# Fitting a two-helix minibinder to a viral helix-turn-helix protein

The target was a helix-turn-helix DNA binding domain protein from Caudoviricetes, the tailed phages, and the sequence used may be one domain of it. Its binding site lay across a set of strands bearing V21, R23, Y43, L85 and W86, bordered by the N-terminus and by loops around L33, P57 and P92.

Target sequence: MNNYPVVTTVEELNALPEGTVIRAEEIREKDHLHGRPWTIGTYLEKSRRNEWLELNPSDRMDGEETVDPEFVIRYRARNGRCLILWKPGELPWELGGQ

Starting binder, 65 residues: QLDDEIKKAEKIFMKIYRKIMRSLPGASKEDRERAIKKLINILYLLLEDAKNAIEAKLKKKKKKQ

The predicted pose of the binder on its target:
Amino acid sequence: MNNYPVVTTVEELNALPEGTVIRAEEIREKDHLHGRPWTIGTYLEKSRRNEWLELNPSDRMDGEETVDPEFVIRYRARNGRCLILWKPGELPWELGGQ
Amino acid sequence: QLDDEIKKAEKIFMKIYRKIMRSLPGASKEDRERAIKKLINILYLLLEDAKNAIEAKLKKKKKKQ
């Protein structure tokens, strides 16, 4: 299976280039609907200078609303991690390599 | 309901797909193939998220019966 590079800190998010796409995963403890620990994934793209755009399926111009990296770590990757899905300008990539 | 989760995943995928494809002019054949592989893996993640959302909705519906 493919292993995605992982970041977990604001400093690591700040080091990523503009245009990077991540899946921020929050880990939730099991509940009566989920019989084991489970994740909630939010997909984000790094915009200008340390802002993160949540990729929303809405028809609205959701691309104009961003969150800062502290919000990503605290509220989108709570107890979890951010998977790096794509980094612009770095070919070949860290994801699966082959 | 099920259609909604799949449509959500599709829309997010297309945003990512378009972005990656716009970065490819000038890329080697090998890098283009790797980008396609990454897109397939990203689609898998999105579909797994949609599947889990659908399953959670179905379990909630059963519990209320």

Every structure and binding effect described here was a computational prediction, not a measurement. At each step, a script mutated the binder and the result was compared with the template, the best design up to that point.

## The central strands and flanking loops

The first step was R34N+K37N+D49G. Binder R34 had rested against target P92, K37 had no stable partner, and D49 had formed a salt bridge with target R23 and a hydrogen bond with Y43. Predicted binding was reduced. N34 only grazed target L91, while N37 and G49 made no lasting contact. Losing the aspartate's polar links seemed the likeliest cause, although it was not tested alone.

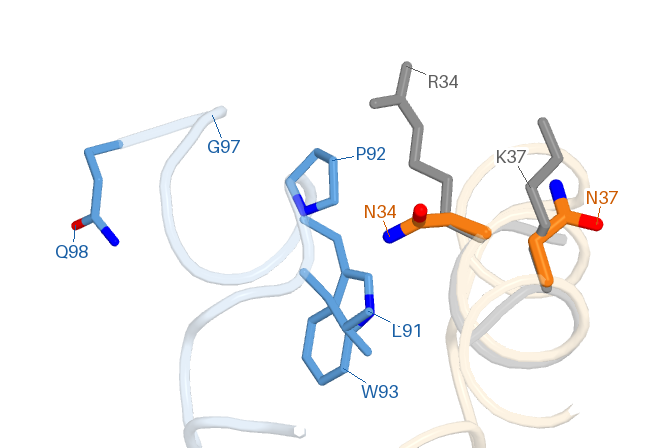
R34N and K37N near target L91, P92 and W93, with old side chains in gray, new ones in orange and target residues in blue. In every panel, a dashed line is a polar contact in that particular model; a bond that most other predictions lack is treated as absent in the text.

L46F+K59H changed a leucine lying against target Y43 and a lysine that touched target L33 and hydrogen-bonded to its backbone. The pair was predicted to be harmful. Both replacements kept their neighbors, but H59 lacked the hydrogen bond. That loss or a poor fit of the bulkier F46 could have been responsible.

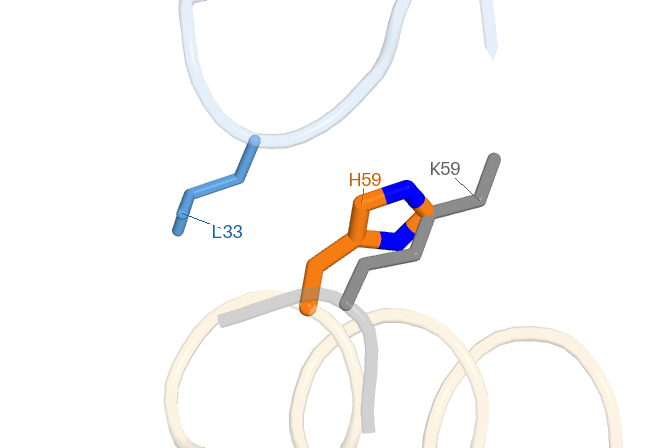
K59H beside target L33.

In K8L+I16K+L46S, the original residues had contacted target P57, the V21/L55 pair and Y43, respectively. Predicted binding fell sharply. The binder shifted, and although L8 still met target P57 and S46 still met Y43, K16 merely brushed target E45. Putting a charge against the hydrophobic V21 and L55 was probably costly, and shrinking the binder's L46 may have added to the cost.

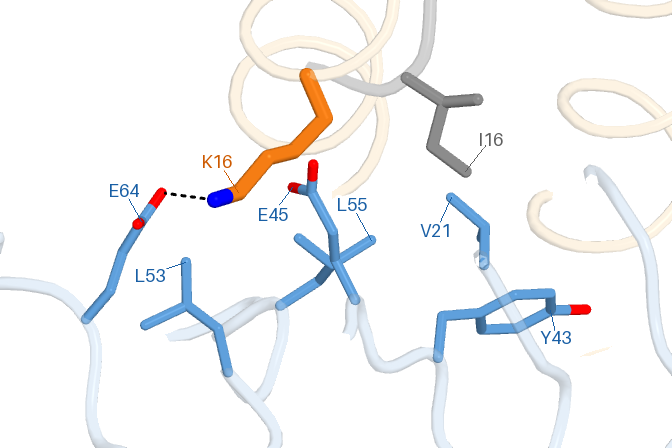
I16K among target V21, Y43, E45 and L55.

Next came K38I+I42D. Binder K38 had only skimmed target L85, W86, W93 and E94, while I42 sat against L85. Predicted binding was essentially unchanged, and the template stayed. In a shifted pose, I38 reached target L95 and D42 hydrogen-bonded to Y4, perhaps making up for the hydrophobic contact given up at binder position 42.

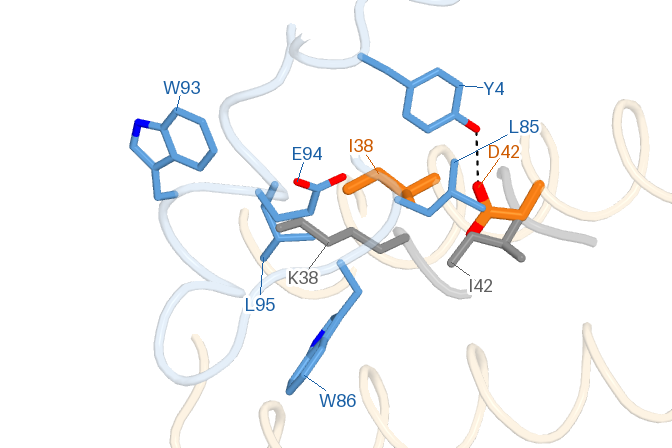
K38I and I42D near target Y4, L85, W86 and L95.

## The rim and the middle of the second helix

K11A+D31H+R34E replaced a lysine that touched target P57 and formed a salt bridge with target D59, along with residues lying against target L91 and P92, respectively. The set was predicted to be tolerated, without displacing the template. A11 kept the proline contact, H31 met target L91 and P92, and E34 barely reached the loop. The lost salt bridge apparently mattered little, as is common for exposed charge pairs.

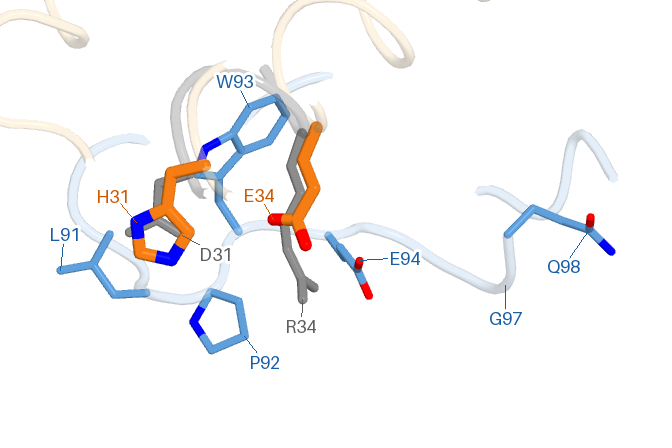
D31H and R34E beside target L91, P92 and W93.

R34H+K59W altered the binder's contacts with target P92 and L33, including the hydrogen bond to the L33 backbone. It was predicted to be harmless but offered no gain. Each new ring kept its predecessor's neighbor, though the hydrogen bond disappeared. That bond therefore looked dispensable, which cast more suspicion on L46F in the earlier pair.

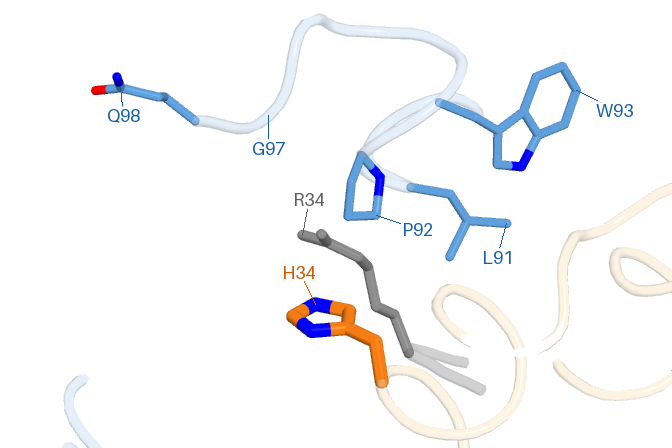
R34H near target L91, P92 and W93.

K38M+L46Q exchanged the loosely placed lysine near target W86 and the leucine against target Y43. This step was predicted to be damaging. M38 found target P92, and Q46 stayed against Y43 with a backbone hydrogen bond to it. The contacts did not explain the decline, though a polar side chain may have suited the tyrosine ring less well.

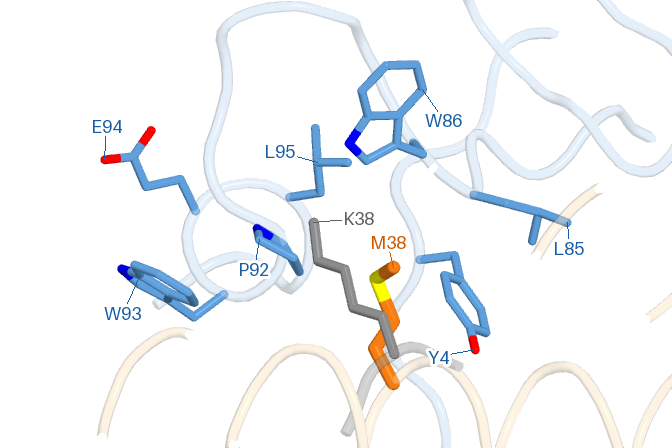
K38M among target L85, W86, P92 and L95.

With A35L+L45D, an alanine without a steady partner grew larger, and a leucine against target Y4 became acidic. Predicted binding was reduced. L35 reached target W86 and D45 hydrogen-bonded to Y4. Stripping water from a carboxylate may have cost more than the new bond returned, although crowding by L35 was also possible.

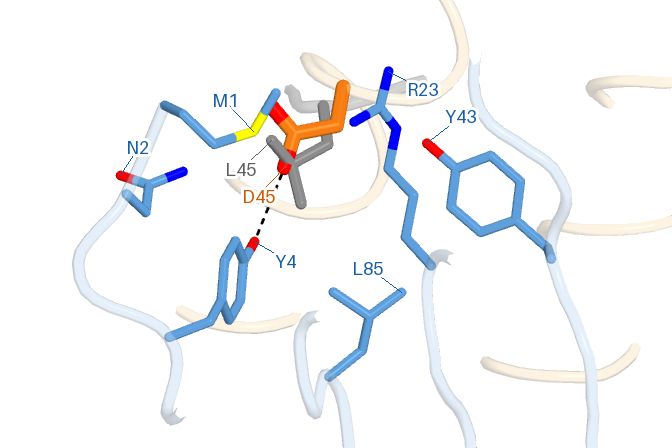
L45D near target Y4, R23, Y43 and L85.

L46V+K60E+K63A trimmed the leucine against target Y43 and replaced lysines that hardly reached target L33 and H32. Predicted binding held about level, so the template was retained. V46 kept Y43 and added a backbone hydrogen bond to it, E60 settled against target L33, and A63 made no stable contact. Valine was the only replacement at binder position 46 in a tolerated design, suggesting a preference for aliphatic side chains.

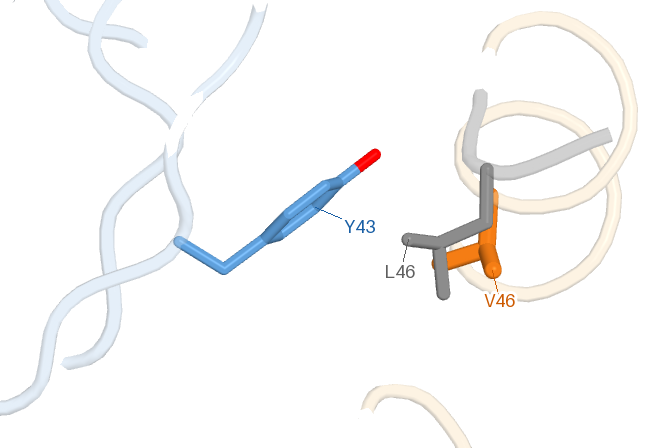
L46V beside target Y43.

## The surface around target W86

K8N+D31Y changed the residues resting against target P57 and L91, respectively. Predicted binding was improved, and this design became the template. N8 kept the proline contact, while Y31 lay against target W86 and G89 and hydrogen-bonded to the G89 backbone. The tyrosine plausibly helped by offering both a broad ring and a polar tip, though its share could not be separated from that of N8.

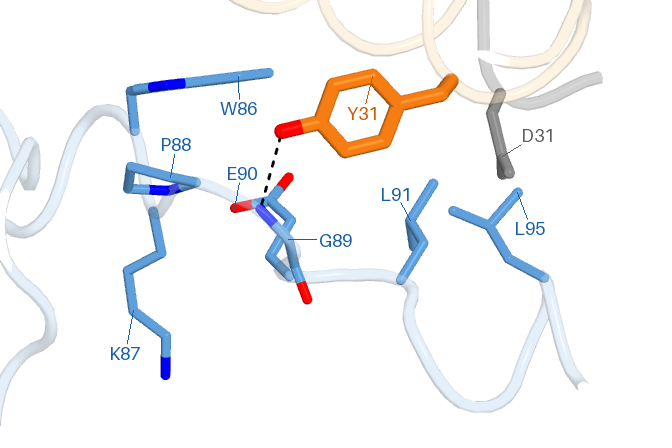
D31Y near target W86, G89 and L91.

In that template, binder K38 touched target W86, and K59 still held the backbone and side chain of target L33. K38L+K59M was predicted to be advantageous, and both mutations were carried forward. L38 nestled among target Y4, L85, W86 and L95, a hydrophobic cluster that probably suited leucine better than a charged lysine. M59 retained the contact with target L33. Binder Y31 also rearranged, now hydrogen-bonding to target W86 and lying against L91 and P92.

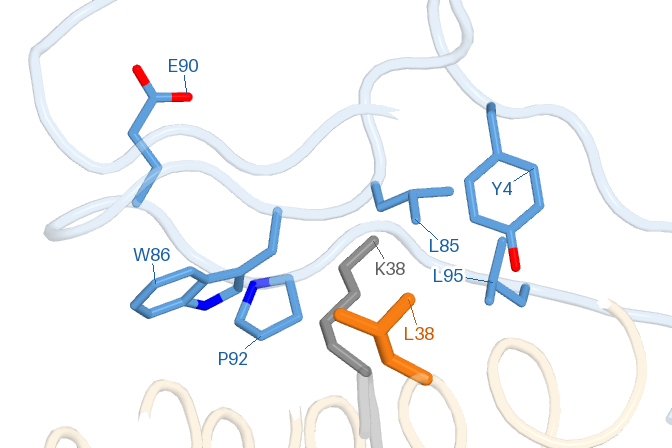
K38L among target Y4, L85, W86 and L95.

E30W+L38Y+D49F replaced a glutamate against target L91, the newly installed leucine, and the aspartate linked to target R23 and Y43. The combination was predicted to be severely damaging. W30 met target W93, and Y38 touched Y4, L85 and P92 and bonded to the L85 backbone, but left W86 and L95. F49 had no stable partner. Disturbing the hydrophobic cluster and the salt bridge together may have accounted for the size of the drop.

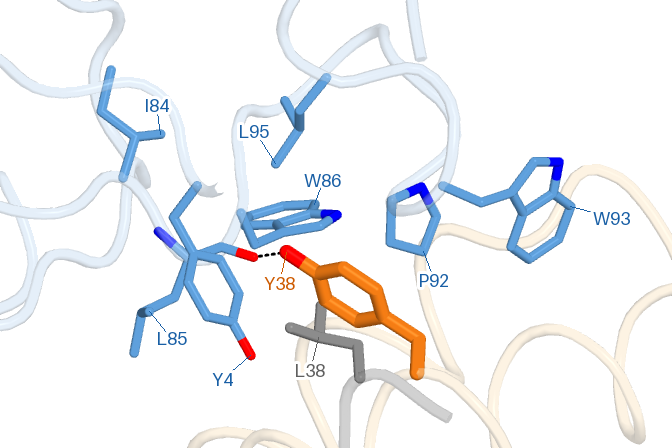
L38Y near target Y4, L85, W86 and P92.

N8L+L38I+D49L changed the asparagine at target P57, the leucine in the W86 cluster and the aspartate paired with target R23. Here predicted binding was greatly reduced. The binder moved, L8 lost its contact, and I38 met target P92 and W93 instead of the cluster. L49 touched target Y43 but could not reproduce the aspartate's polar bonds, again pointing to a need for an acid there.

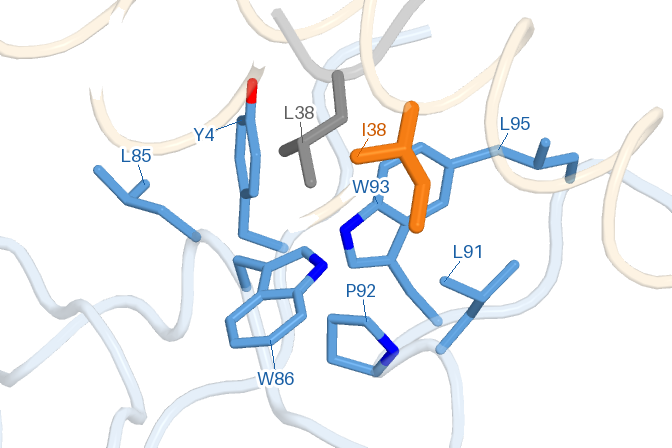
L38I near target L85, W86, P92 and W93.

## The target's two ends and the central strands

Y31F+N41Q removed the hydroxyl that bonded to target W86 and lengthened an asparagine that bonded to target N2 and touched L95. Together they were predicted to be harmful. Q41 kept both partners, and F31 lay against target W86, L91 and P92 without the hydrogen bond. The missing hydroxyl was a reasonable suspect, although the longer glutamine could also have fitted less well.

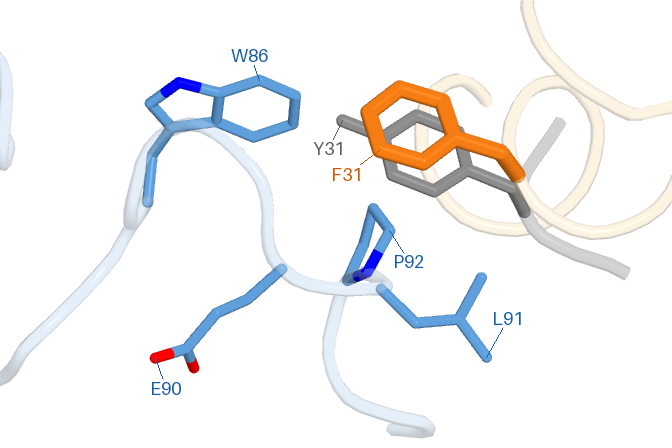
Y31F beside target W86, L91 and P92.

R34L+K37H+L38I came next. By now binder R34 lay along target L91, P92 and E94, with a hydrogen bond to the P92 backbone and a salt bridge to E94. Binder K37 touched target Q98, and L38 occupied the cluster. Predicted binding declined. L34 made only nonpolar contacts with target P92 and L95, H37 grazed E94, and I38 met just W86 and P92. The arginine, replaceable in the starting design, may have mattered more here, or isoleucine's branching may have fitted this template poorly.

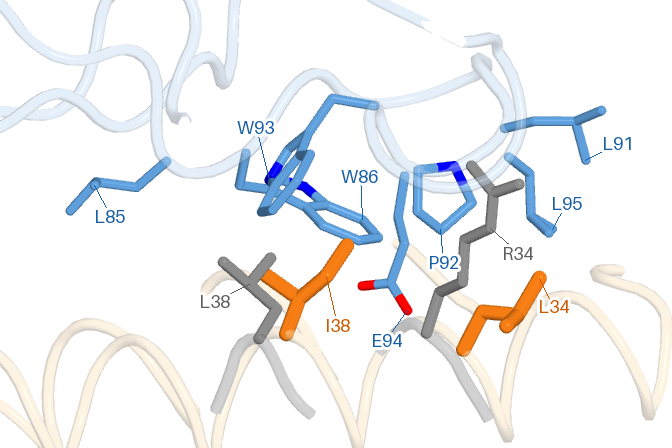
L38I and R34L near target W86, P92, E94 and L95.

L38Y+K63Y placed tyrosines where leucine had filled the cluster and lysine had touched target H32. This was predicted to be damaging. Y38 again traded target W86 and L95 for P92 and a bond to the L85 backbone, while Y63 found no steady partner. The binder shifted and its first helix lost contacts at target N56 and P57, perhaps because the large ring at position 38 pushed it out of place.

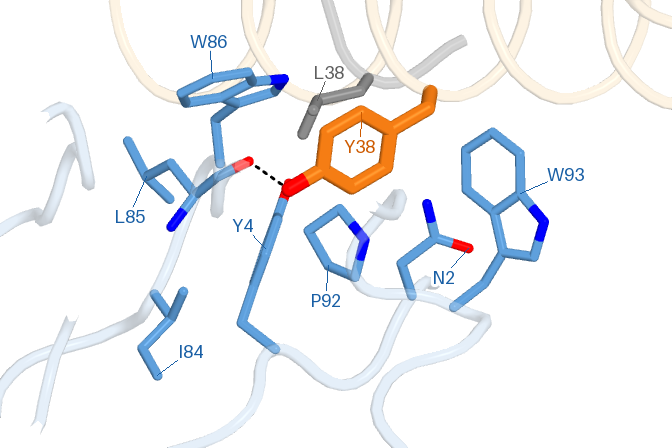
L38Y among target Y4, L85, W86 and P92.

S23A+N41S+A53R changed a serine against target W86, the asparagine at target N2 and L95, and an alanine with no regular contact. The trio was predicted to be helpful and became the template. A23 barely reached target W86, but S41 hydrogen-bonded to both N2 and Y4, and R53 lay along target I40 and bonded to the G41 backbone. Binder D49 also gained a bond to that backbone, and the main chain at L45 and L46 bonded to target Y43. This wider polar network probably drove the gain, though no mutation was isolated.

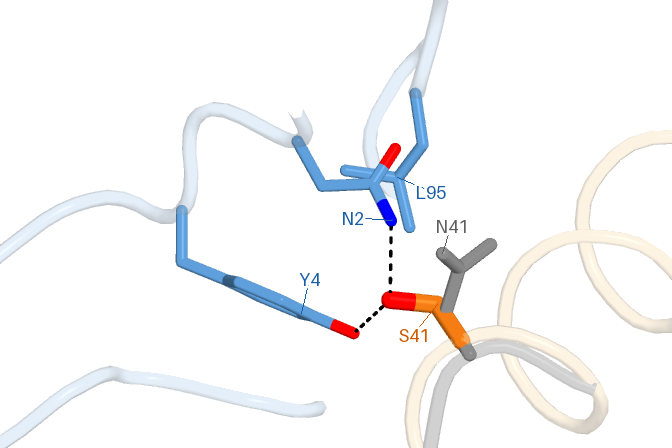
N41S near target N2, Y4 and L95.

K15R+L38Y replaced a lysine bonded to the backbone of target N56 and the leucine now touching target Y4, W86 and L95. Predicted binding was reduced. R15 formed salt bridges with target E45 and E64, and Y38 spread across target N2, Y4, L85, P92 and W93. However, Y38 left W86 and L95, and the first helix lost some contact with target P57 and L55. The added contacts apparently did not compensate for those they displaced.

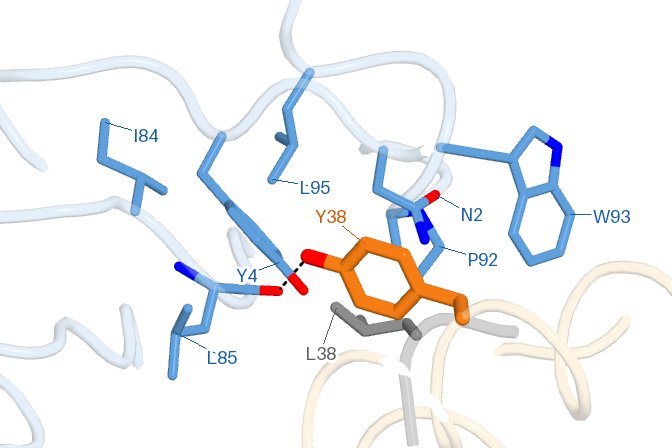
L38Y near target Y4, L85, P92 and W93.

## The assembled interface

The best design overall carried K8N+S23A+D31Y+K38L+N41S+A53R+K59M. Its predicted binding was greatly improved over the start, and its interface was modelled with confidence.

Final binder: QLDDEIKNAEKIFMKIYRKIMRALPGASKEYRERAIKLLISILYLLLEDAKNRIEAKLMKKKKKQ

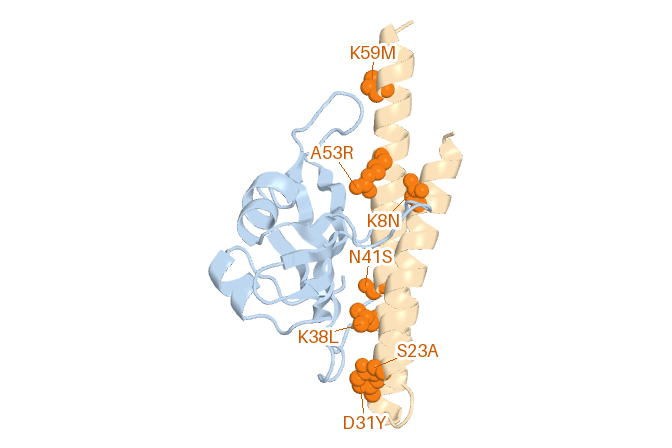
The whole final complex, with the target in pale blue, the binder in pale orange and side chains that differ from the start as orange spheres.

## What this target wants from a binder

Because mutations always came in groups, each positional preference remained an inference. The predictions favored an aliphatic core on the binder: I12 and I16 against target L55, L38 among target Y4, W86 and L95, L45 against target Y4, and leucine or valine at 46 against target Y43.

Around that core, they favored well-placed polar groups. Binder D49 paired with target R23 and Y43, Y31 offered a ring and hydroxyl near target W86, S41 bonded to target N2 and Y4, and R53 reached the target's G41 backbone. Binder R34 appeared worth keeping once it engaged target E94. Positions 11, 59 and 60 on the binder's rim were more forgiving.

The predictions argued against removing the binder's acid at 49, placing charges at 16 or 45, or putting aromatic or polar side chains at 46. At 38 they favored leucine over tyrosine and, in the later templates, over isoleucine, apparently because fitting the target's hydrophobic cluster mattered more than reaching additional neighbors.